Residue replacements at an antibody interface with a Microbacterium multi-ubiquitin domain-containing protein

Target, multi-ubiquitin domain-containing protein from Microbacterium: MSSTITEKVKNRVVSVTVNRKPVDLPDKHVTGRVIKESAIAQGVAIGLDFQLSEKKGAKFHPVADTDTITVQNGDEFRAVTGEDNS

Starting antibody Fv (H:, heavy chain; L:, light chain; each numbered sequentially): VH: QVQLVESGGGLVKPGGSLRLSCAASGFTSDDYLDTWIRQAPGQGLEWVSYIMTSANLIYYADSVKGRFTISRDNAKNSLFLQMNSLRVEDTAVYYCARFDISTYKEVWGQGTTVTVSS VL: DIQMTQSPSSLSASVGDRVTITCRASQSISAGVNWYQQKPGKAPKLLIYADDKLASGVPSRFSGSGSGTDFTLTISSLQPEDFATYYCQQGYNPRSWTFGQGTRLEIK

The two are predicted to dock like this:
């Protein structure tokens, strides 16, 4: 008589910044692509082709579009053009 | 060509309800920010609510929280605003607007008029 | 809530003039100010997003600038079709958008 009911998970909003602008994300587990899409919808002046990075301590670490990362409130991201190749 | 058309406005008494619809046509992207904005007679613009279609994030202005509900029906390509417990100060032209995340273009409907009066 | 106060409330200018409209935020914001144009009887139209980015199809005579609390819309050479009311709007706070009260621009 046991049954498993899977409820649809409600939005668990996480508030981050992208280029210093507050951006709400729909889940704590998001891809780099979702971070950029959310930022664009919420008025950050970036393109989907910008390179995203996450601040960890004093350094920024790249986040690819397909990377799934875990975010928490207050996390900081930067998105810049991909023209900065060295 | 993309188009938004609002409907469902009308005259209603205080405490009443109305449901506004916004029909979308011609859109080919998957990711939108859909917004309701209103304008009282002779007044400026006031944000009411928005929904991010892909993320299902929904926010409301404080003046309408608990009374208004934004929703979307993807099968009908339609955005809705359920307005309950209406007040005289809700009297306005209600616009829907859609921002396409992939093209950075924003389109507005022509508005539907809501009048709340005894 | 972040209040946006526009100045002036109205102005008259001649075709060819340079026009400046300002918007002051009640607190410092890093980005997220948009500008809208609305002609009588019509829906608003997005002119400038993210402080200074020109929306698609908007003439280059329109520009936006500013940071912190002070933001500016500039029309470099006023045209007859620019008669309208202009609104600034902050989207800095994703949970509470606010518009300025509007600036009515009359062509004389």
């Amino acid at each position: 008589m046991s049954s498993t009911i899977t409820e649809k998970v409600k939005n668990r909003v996480v508030s981050v910044t992208v280029n210093r602008k507050p951006v709400d994300l729909p889940d704590k587990h998001v891809t780099g692509r979702v971070i950029k899409e959310s930022a664009i919808a919420q008025g950050v002046a970036i393109g989907l082709d910008f390179q995203l990075s996450e601040k960890k301590g004093a350094k920024f670490h790249p986040v690819a579009d397909t990377d799934t990362i875990t975010v928490q409130n207050g996390d900081e991201f930067r998105a810049v053009t991909g023209e900065d190749n060295s | 060509q993309v188009q938004l058309v609002e409907s469902g406005g009308g005259l209603v008494k205080p405490g009443g309800s109305l449901r506004l619809s916004c029909a979308a046509s011609g859109f080919t992207s998957d990711d939108y920010l859909d917004t309701w904005i209103r304008q009282a007679p002779g007044q400026g613009l006031e944000w009411v609510s928005y929904i991010m279609t892909s993320a299902n994030l929904i926010y409301y202005a404080d003046s309408v929280k608990g009374r208004f509900t934004i929703s979307r029906d993807n099968a009908k390509n339609s955005l809705f605003l359920q307005m309950n417990s209406l007040r005289v100060e809700d009297t306005a032209v209600y616009y829907c607007a859609r921002f396409d995340i992939s093209t950075y273009k924003e389109v507005w409907g022509q508005g539907t008029t809501v009048t709340v009066s005894s | 809530d972040i209040q946006m106060t526009q100045s002036p409330s109205s102005l008259s200018a001649s075709v060819g003039d340079r026009v400046t409209i300002t918007c002051r935020a009640s607190q410092s914001i890093s980005a997220g100010v948009n500008w809208y144009q609305q002609k009588p009887g019509k829906a608003p139209k997005l002119l400038i997003y993210a402080d200074d980015k020109l929306a698609s199809g908007v003439p280059s005579r329109f520009s936006g600038s500013g940071s912190g609390t002070d933001f500016t819309l500039t029309i470099s050479s006023l045209q007859p079709e620019d008669f309208a009311t202009y609104y600034c709007q902050q989207g800095y706070n994703p949970r509470s958008w606010t518009f300025g009260q509007g600036t009515r621009l009359e062509i004389k």

Every structure and every binding outcome described here was computed; none was measured in the laboratory.

1. The first trial combined H:A55H + L:G91T. In the starting antibody, which served as the first parent sequence, H:A55 in CDR-H2 packed against the target's P26, while L:G91 in CDR-L3 made a backbone hydrogen bond to the target's K21. With both replacements swapped in, the antibody was predicted to end up a stronger binder, and the pair was carried into the parent sequence. H:H55 kept the contact with P26 and also reached V34, whereas L:T91 preserved the backbone hydrogen bond to K21. The larger side chain at H:55 probably helped by covering more of the target, although the two replacements were not tested separately.

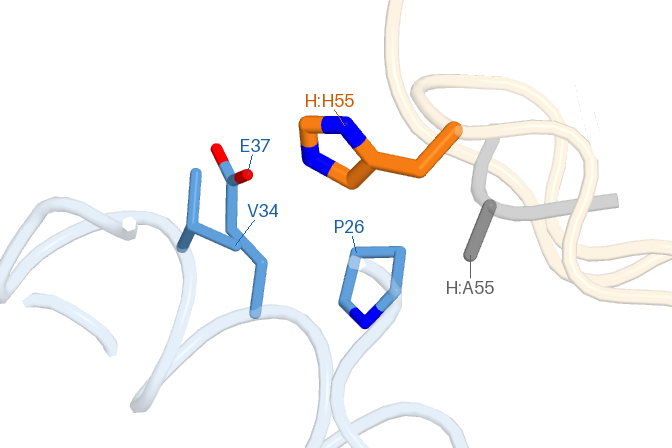
Close-up of H:A55H with the target's P26, V34 and E37; the old side chain is gray, the new one orange and the target residues blue. Dashes in these pictures mark polar contacts in a single prediction; only those that persist from model to model count as bonds in the text.

2. The second trial combined H:D31S + H:H55Y. H:D31 in CDR-H1 had placed a negative charge close to the target's E37, which is also negative, and H:H55 packed on P26 and V34. The effect of H:D31S + H:H55Y on binding was predicted to be favorable, and both replacements entered the parent sequence. H:S31 now formed a hydrogen bond to E37. H:Y55 kept its two earlier contacts, packed on E37 and hydrogen-bonded to it as well, and H:I101 in CDR-H3 gained packing on the same residue. Relief of the repulsion between like charges is a plausible reason, but the share owed to each replacement is unknown.

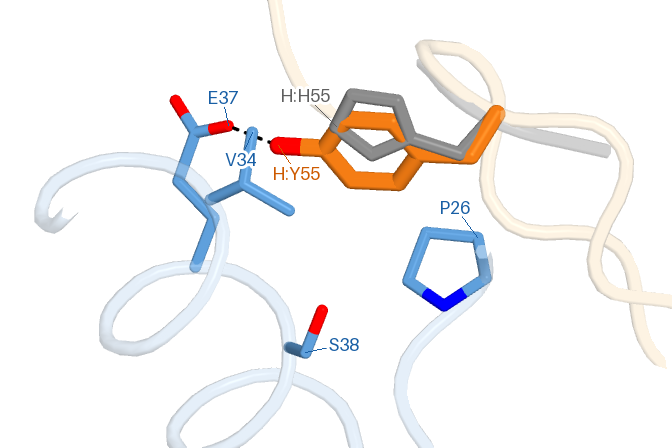
Close-up of H:H55Y with the target's P26, V34, E37 and S38.

3. The third trial combined H:D30Y + H:L57Y. H:D30 in CDR-H1 was a second negative charge near the target's E37, and H:L57 in CDR-H2 packed on D24. Under H:D30Y + H:L57Y, the interface with the target was predicted to become far weaker, so the parent sequence stayed as it was. H:Y30 found no lasting contact with the target. H:Y57 still packed on D24 and added a hydrogen bond to that residue's backbone, and H:M52 gained packing on E37. These contacts do not explain the large loss.

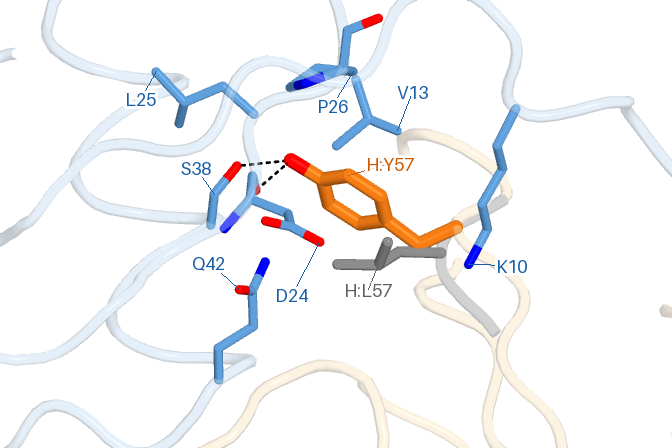
Close-up of H:L57Y with the target's K10, V13, D24, L25, P26, S38 and Q42.

4. The fourth trial combined H:S31F + L:R95L. H:S31 hydrogen-bonded to the target's E37, and L:R95 in CDR-L3 formed a hydrogen bond to S15 and a salt bridge with D24. The H:S31F + L:R95L variant showed sharply reduced predicted binding to the target, and the parent sequence was retained. H:F31 packed on E37 without the hydrogen bond, L:L95 kept only a slight contact with D24, and the antibody shifted on the target, with L:P94 losing Q42. Two apolar side chains had replaced polar or charged partners of acidic residues, which probably contributed to the loss.

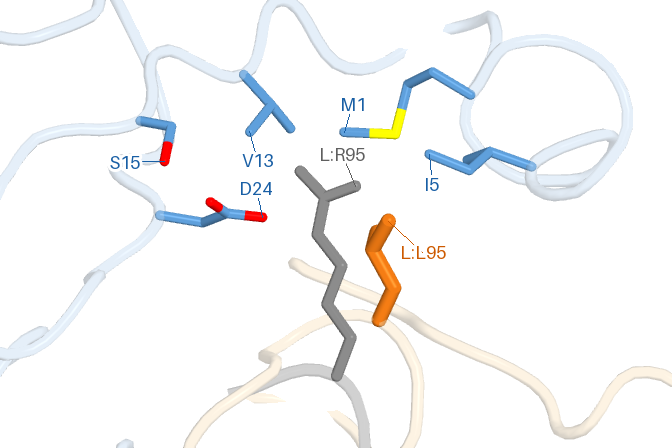
Close-up of L:R95L with the target's M1, I5, V13, S15 and D24.

5. The fifth trial combined H:S31T + L:T91E. H:S31 again supplied the hydrogen bond to the target's E37, and L:T91 the backbone hydrogen bond to K21. In the H:S31T + L:T91E variant, the interaction with the target was predicted to be greatly weakened, and the parent sequence did not change. L:E91 formed a salt bridge with R20, but H:T31 made only marginal contact with V80. The antibody also moved: H:F99 left I40, and H:Y104 and L:S30 lost their hydrogen bonds to the backbones of L48 and R20. The new salt bridge apparently did not compensate for these losses, whose cause cannot be assigned to either replacement.

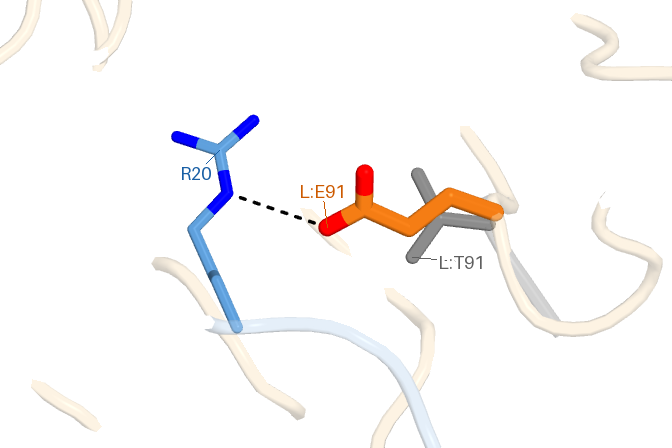
Close-up of L:T91E with the target's R20, the old binder being laid onto the new pose.

6. The sixth trial combined L:A50G + L:T91N. L:A50 in CDR-L2 packed on the target's A45, and L:T91 held K21 through its backbone. For the L:A50G + L:T91N variant, binding to the target was predicted to persist essentially unchanged, and the parent sequence was kept. L:G50 made only slight contact with A45, but L:Y49 packed there instead, and L:N91 preserved the backbone hydrogen bond. H:Y104 exchanged its hydrogen bond to the backbone of L48 for one to that of V44 and packed on I46. L:Y92 lost its backbone hydrogen bond to K21, and L:P94 its packing on D24. Gains and losses may simply have balanced.

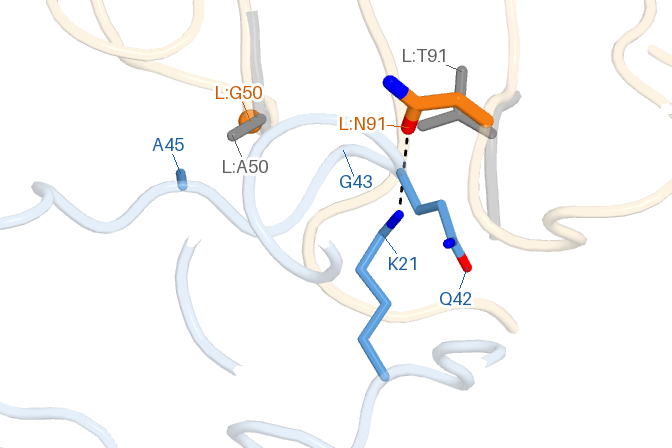
Close-up of L:T91N and L:A50G with the target's K21, Q42, G43 and A45.

7. The seventh trial combined H:F99E + L:R95I. H:F99 in CDR-H3 packed on the target's I40, while L:R95 held S15 and D24. With H:F99E + L:R95I in place, the antibody was predicted to end up a much weaker binder, and the parent sequence stood. The model gave no reliable placement of this variant, so its contacts could not be read. A negative charge facing apolar I40, together with the loss of the positive charge facing D24, offers a likely reason.

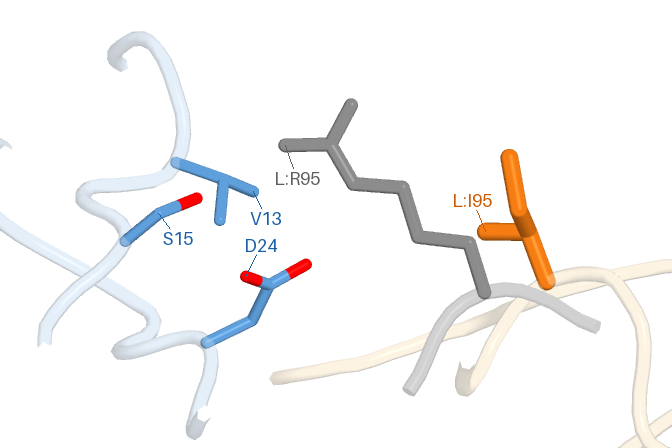
Close-up of L:R95I with the target's V13, S15 and D24, the variant being laid onto the earlier design's pose.

8. The eighth trial combined L:G32Y + L:Y92T. L:G32 in CDR-L1 had only slight contact with the target's K21 and G43, whereas L:Y92 in CDR-L3 packed on P22 and made a backbone hydrogen bond to K21. The effect of L:G32Y + L:Y92T on binding was predicted to be strongly detrimental, and the parent sequence was unchanged. L:Y32 packed on K21, G43, V44 and A45, but L:T92 kept only a trace of the contact with P22. L:A50 lost A45, and H:Y104 and L:S30 lost their hydrogen bonds to the target's backbone. The bulk added at L:32 may have displaced its neighbors.

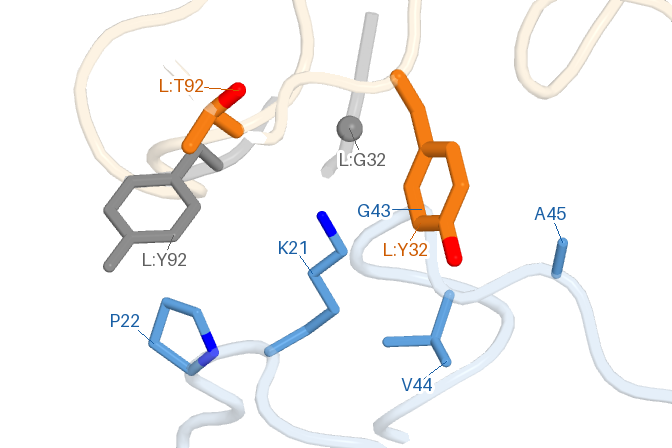
Close-up of L:G32Y and L:Y92T with the target's K21, P22, G43, V44 and A45.

9. The ninth trial combined H:L57R + H:I101Y. H:L57 packed on the target's D24, and H:I101 on E37, I40 and A41. Under H:L57R + H:I101Y, the interface with the target was predicted to become far weaker, and neither replacement was adopted. No dependable pose emerged, so there were no new contacts to interpret. Arginine is opposite in charge to D24, so charge at that position does not account for the result.

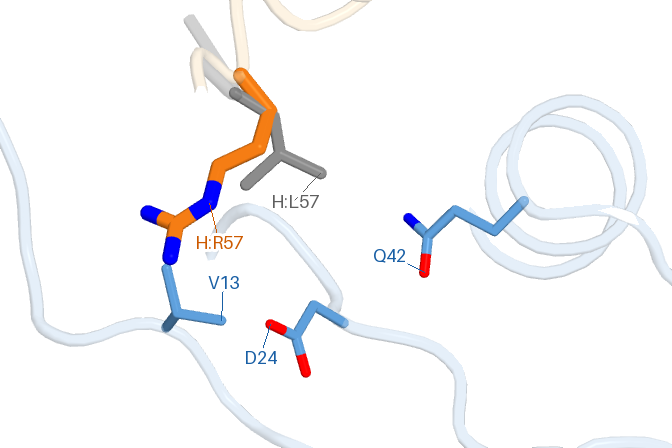
Close-up of H:L57R with the target's V13, D24 and Q42, the variant being laid onto the earlier design's pose.

10. The tenth trial combined H:Y104F + L:T91H. H:Y104 in CDR-H3 packed on the target's I40 and hydrogen-bonded to the backbone of L48, and L:T91 made its backbone hydrogen bond to K21. The H:Y104F + L:T91H variant showed much reduced predicted binding to the target, and the parent sequence remained in place. H:F104 still packed on I40 but, lacking the hydroxyl group, lost the hydrogen bond. L:H91 kept its backbone hydrogen bond and added packing on K21 and G43, while L:Y92 lost its own bond to K21. The missing hydroxyl probably mattered, though L:T91H may have contributed.

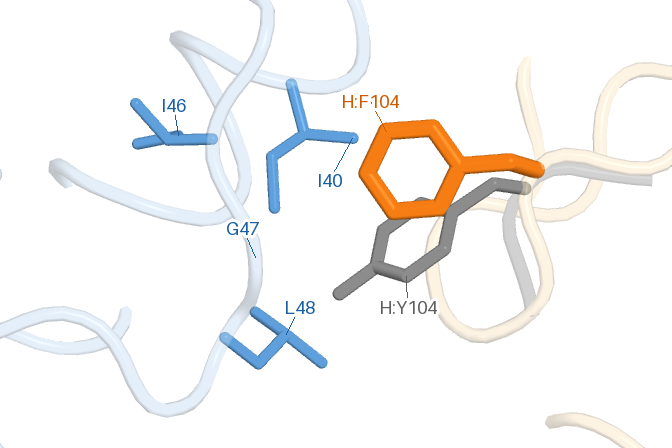
Close-up of H:Y104F with the target's I40, I46, G47 and L48.

11. The eleventh trial combined H:I101R + L:G32W. H:I101 packed on the target's E37, I40 and A41, and L:G32 lay lightly against K21 and G43. In the H:I101R + L:G32W variant, the interaction with the target was predicted to be greatly weakened, and the parent sequence was retained. The complex could not be placed with confidence. A charged side chain facing apolar I40 and A41 is a likely problem, but the large ring at L:32 may equally have been involved.

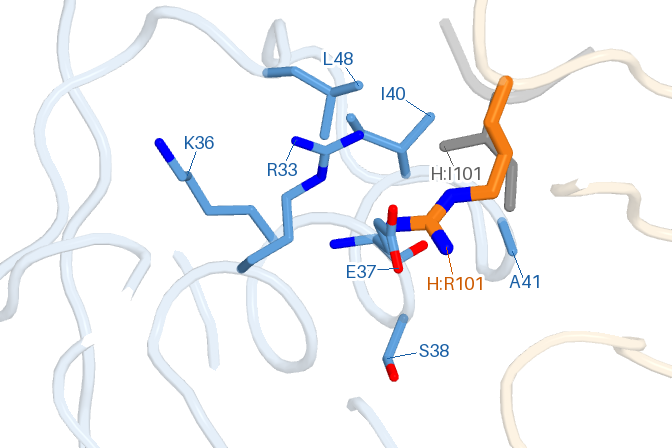
Close-up of H:I101R with the target's R33, K36, E37, S38, I40, A41 and L48, the variant being laid onto the earlier design's pose.

12. The twelfth trial combined H:L33E + H:Y50R. H:L33 in CDR-H1 packed on the target's A41, and H:Y50 in CDR-H2 had slight contact with Q42. For the H:L33E + H:Y50R variant, binding to the target was predicted to deteriorate markedly, and the parent sequence was kept. H:E33 made only faint contact with A41, H:R50 was equally faint against A41 and Q42, and H:I101 lost its packing on E37. Placing a charge where an apolar side chain had met A41 probably cost binding.

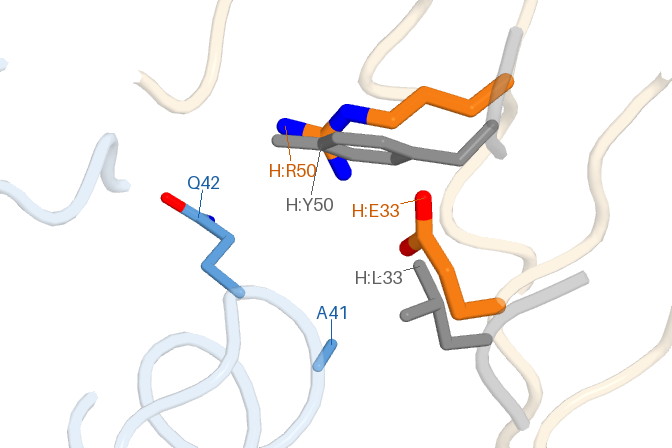
Close-up of H:L33E and H:Y50R with the target's A41 and Q42.

13. The thirteenth trial combined H:M52I + H:Y55V. H:M52 in CDR-H2 packed on the target's S38 and A41, and H:Y55 packed on P26, V34 and E37 with a hydrogen bond to E37. With H:M52I + H:Y55V swapped in, the antibody was predicted to end up a stronger binder, and both replacements joined the parent sequence. H:I52 packed on A41 and Q42, and H:V55 kept P26 and V34. H:S54 took up a hydrogen bond to E37, while L:P94 lost Q42 and L:R95 lost S15. An apolar side chain suits P26 and V34, and H:S54 may have made up for the lost tyrosine bond.

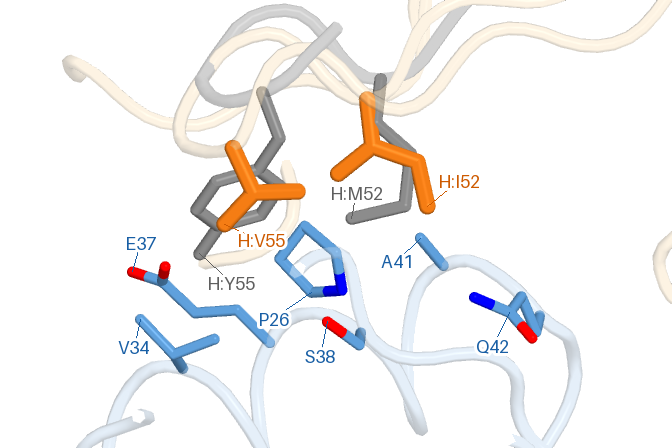
Close-up of H:Y55V and H:M52I with the target's P26, V34, E37, S38, A41 and Q42.

14. The fourteenth trial combined H:F99H + L:P94F. H:F99 packed on the target's I40, and L:P94 in CDR-L3 on P22 and D24. The effect of H:F99H + L:P94F on binding was predicted to be strongly detrimental, and the parent sequence did not change. H:H99 held no lasting contact, whereas L:F94 kept both of its contacts and added Q42. H:Y104 gained a hydrogen bond to the backbone of I46, and H:L57 exchanged D24 for P26. H:I52 lost Q42, and H:Y59 lost its packing on D24. Losing the apolar ring against I40 is the likeliest cause.

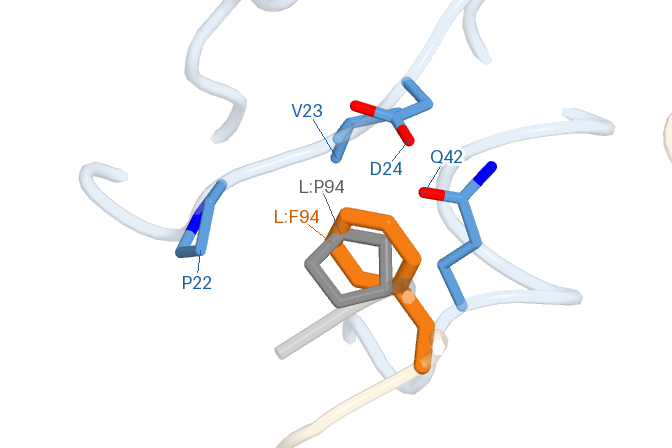
Close-up of L:P94F with the target's P22, V23, D24 and Q42.

15. The fifteenth trial combined H:I101R + L:Y92N. H:I101 now packed on the target's E37, I40, A41 and L48, and L:Y92 packed on P22 and held K21 through its backbone. Under H:I101R + L:Y92N, the interface with the target was predicted to become far weaker, and the parent sequence stood. Again no trustworthy pose was obtained. Arginine probably suited the apolar residues around H:101 poorly, although the loss of the tyrosine ring at L:92 may also have counted.

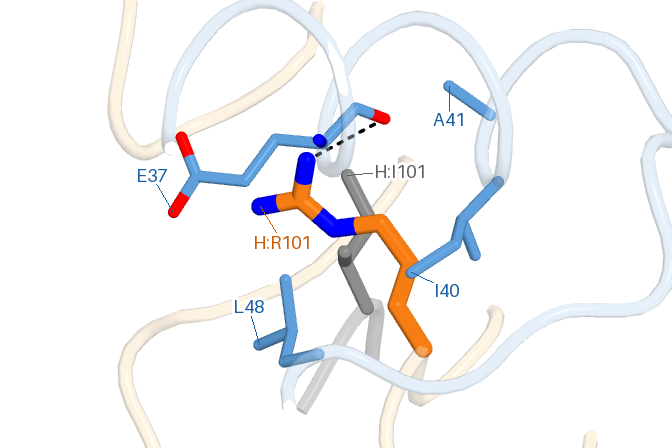
Close-up of H:I101R with the target's E37, I40, A41 and L48.

The best design was therefore the variant from the thirteenth trial, predicted to bind far better than the starting antibody. It differed from the start by H:D31S + H:M52I + H:A55V + L:G91T.

Final antibody Fv: VH: QVQLVESGGGLVKPGGSLRLSCAASGFTSDSYLDTWIRQAPGQGLEWVSYIITSVNLIYYADSVKGRFTISRDNAKNSLFLQMNSLRVEDTAVYYCARFDISTYKEVWGQGTTVTVSS VL: DIQMTQSPSSLSASVGDRVTITCRASQSISAGVNWYQQKPGKAPKLLIYADDKLASGVPSRFSGSGSGTDFTLTISSLQPEDFATYYCQQTYNPRSWTFGQGTRLEIK

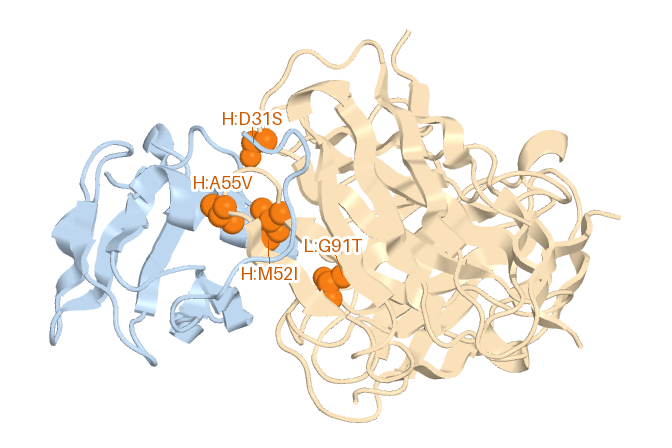
The whole final complex, with the target pale blue, the binder pale orange and the side chains that differ from the start shown as orange spheres.

Taken together, the predictions favored an apolar heavy-chain center against the target's I40 and A41: leucine at H:33, isoleucine at H:52 and H:101, and phenylalanine at H:99. Charged replacements at H:33, H:99 and H:101 all accompanied large losses, as did histidine at H:99 and tyrosine at H:101. H:Y104 appeared to serve both as a ring against I40 and as a hydrogen-bonding group. At H:55, side chains larger than alanine were favored against P26 and V34, valine being the last one adopted. Near the acidic E37, a small hydroxyl-bearing residue at H:31 was preferred to aspartate, but threonine there accompanied a loss, so a hydroxyl alone was not sufficient.

On the light chain, the predictions favored arginine at L:95 facing D24, and tyrosine at L:92 against P22. L:91 held K21 through its backbone and accepted threonine, with asparagine about equal when paired with L:A50G; glutamate and histidine appeared only in weaker variants. Large aromatic rings at L:32 and replacements of H:L57 are best avoided. Because every trial changed two positions at once, these preferences remain inferences about pairs, not proven effects of single residues.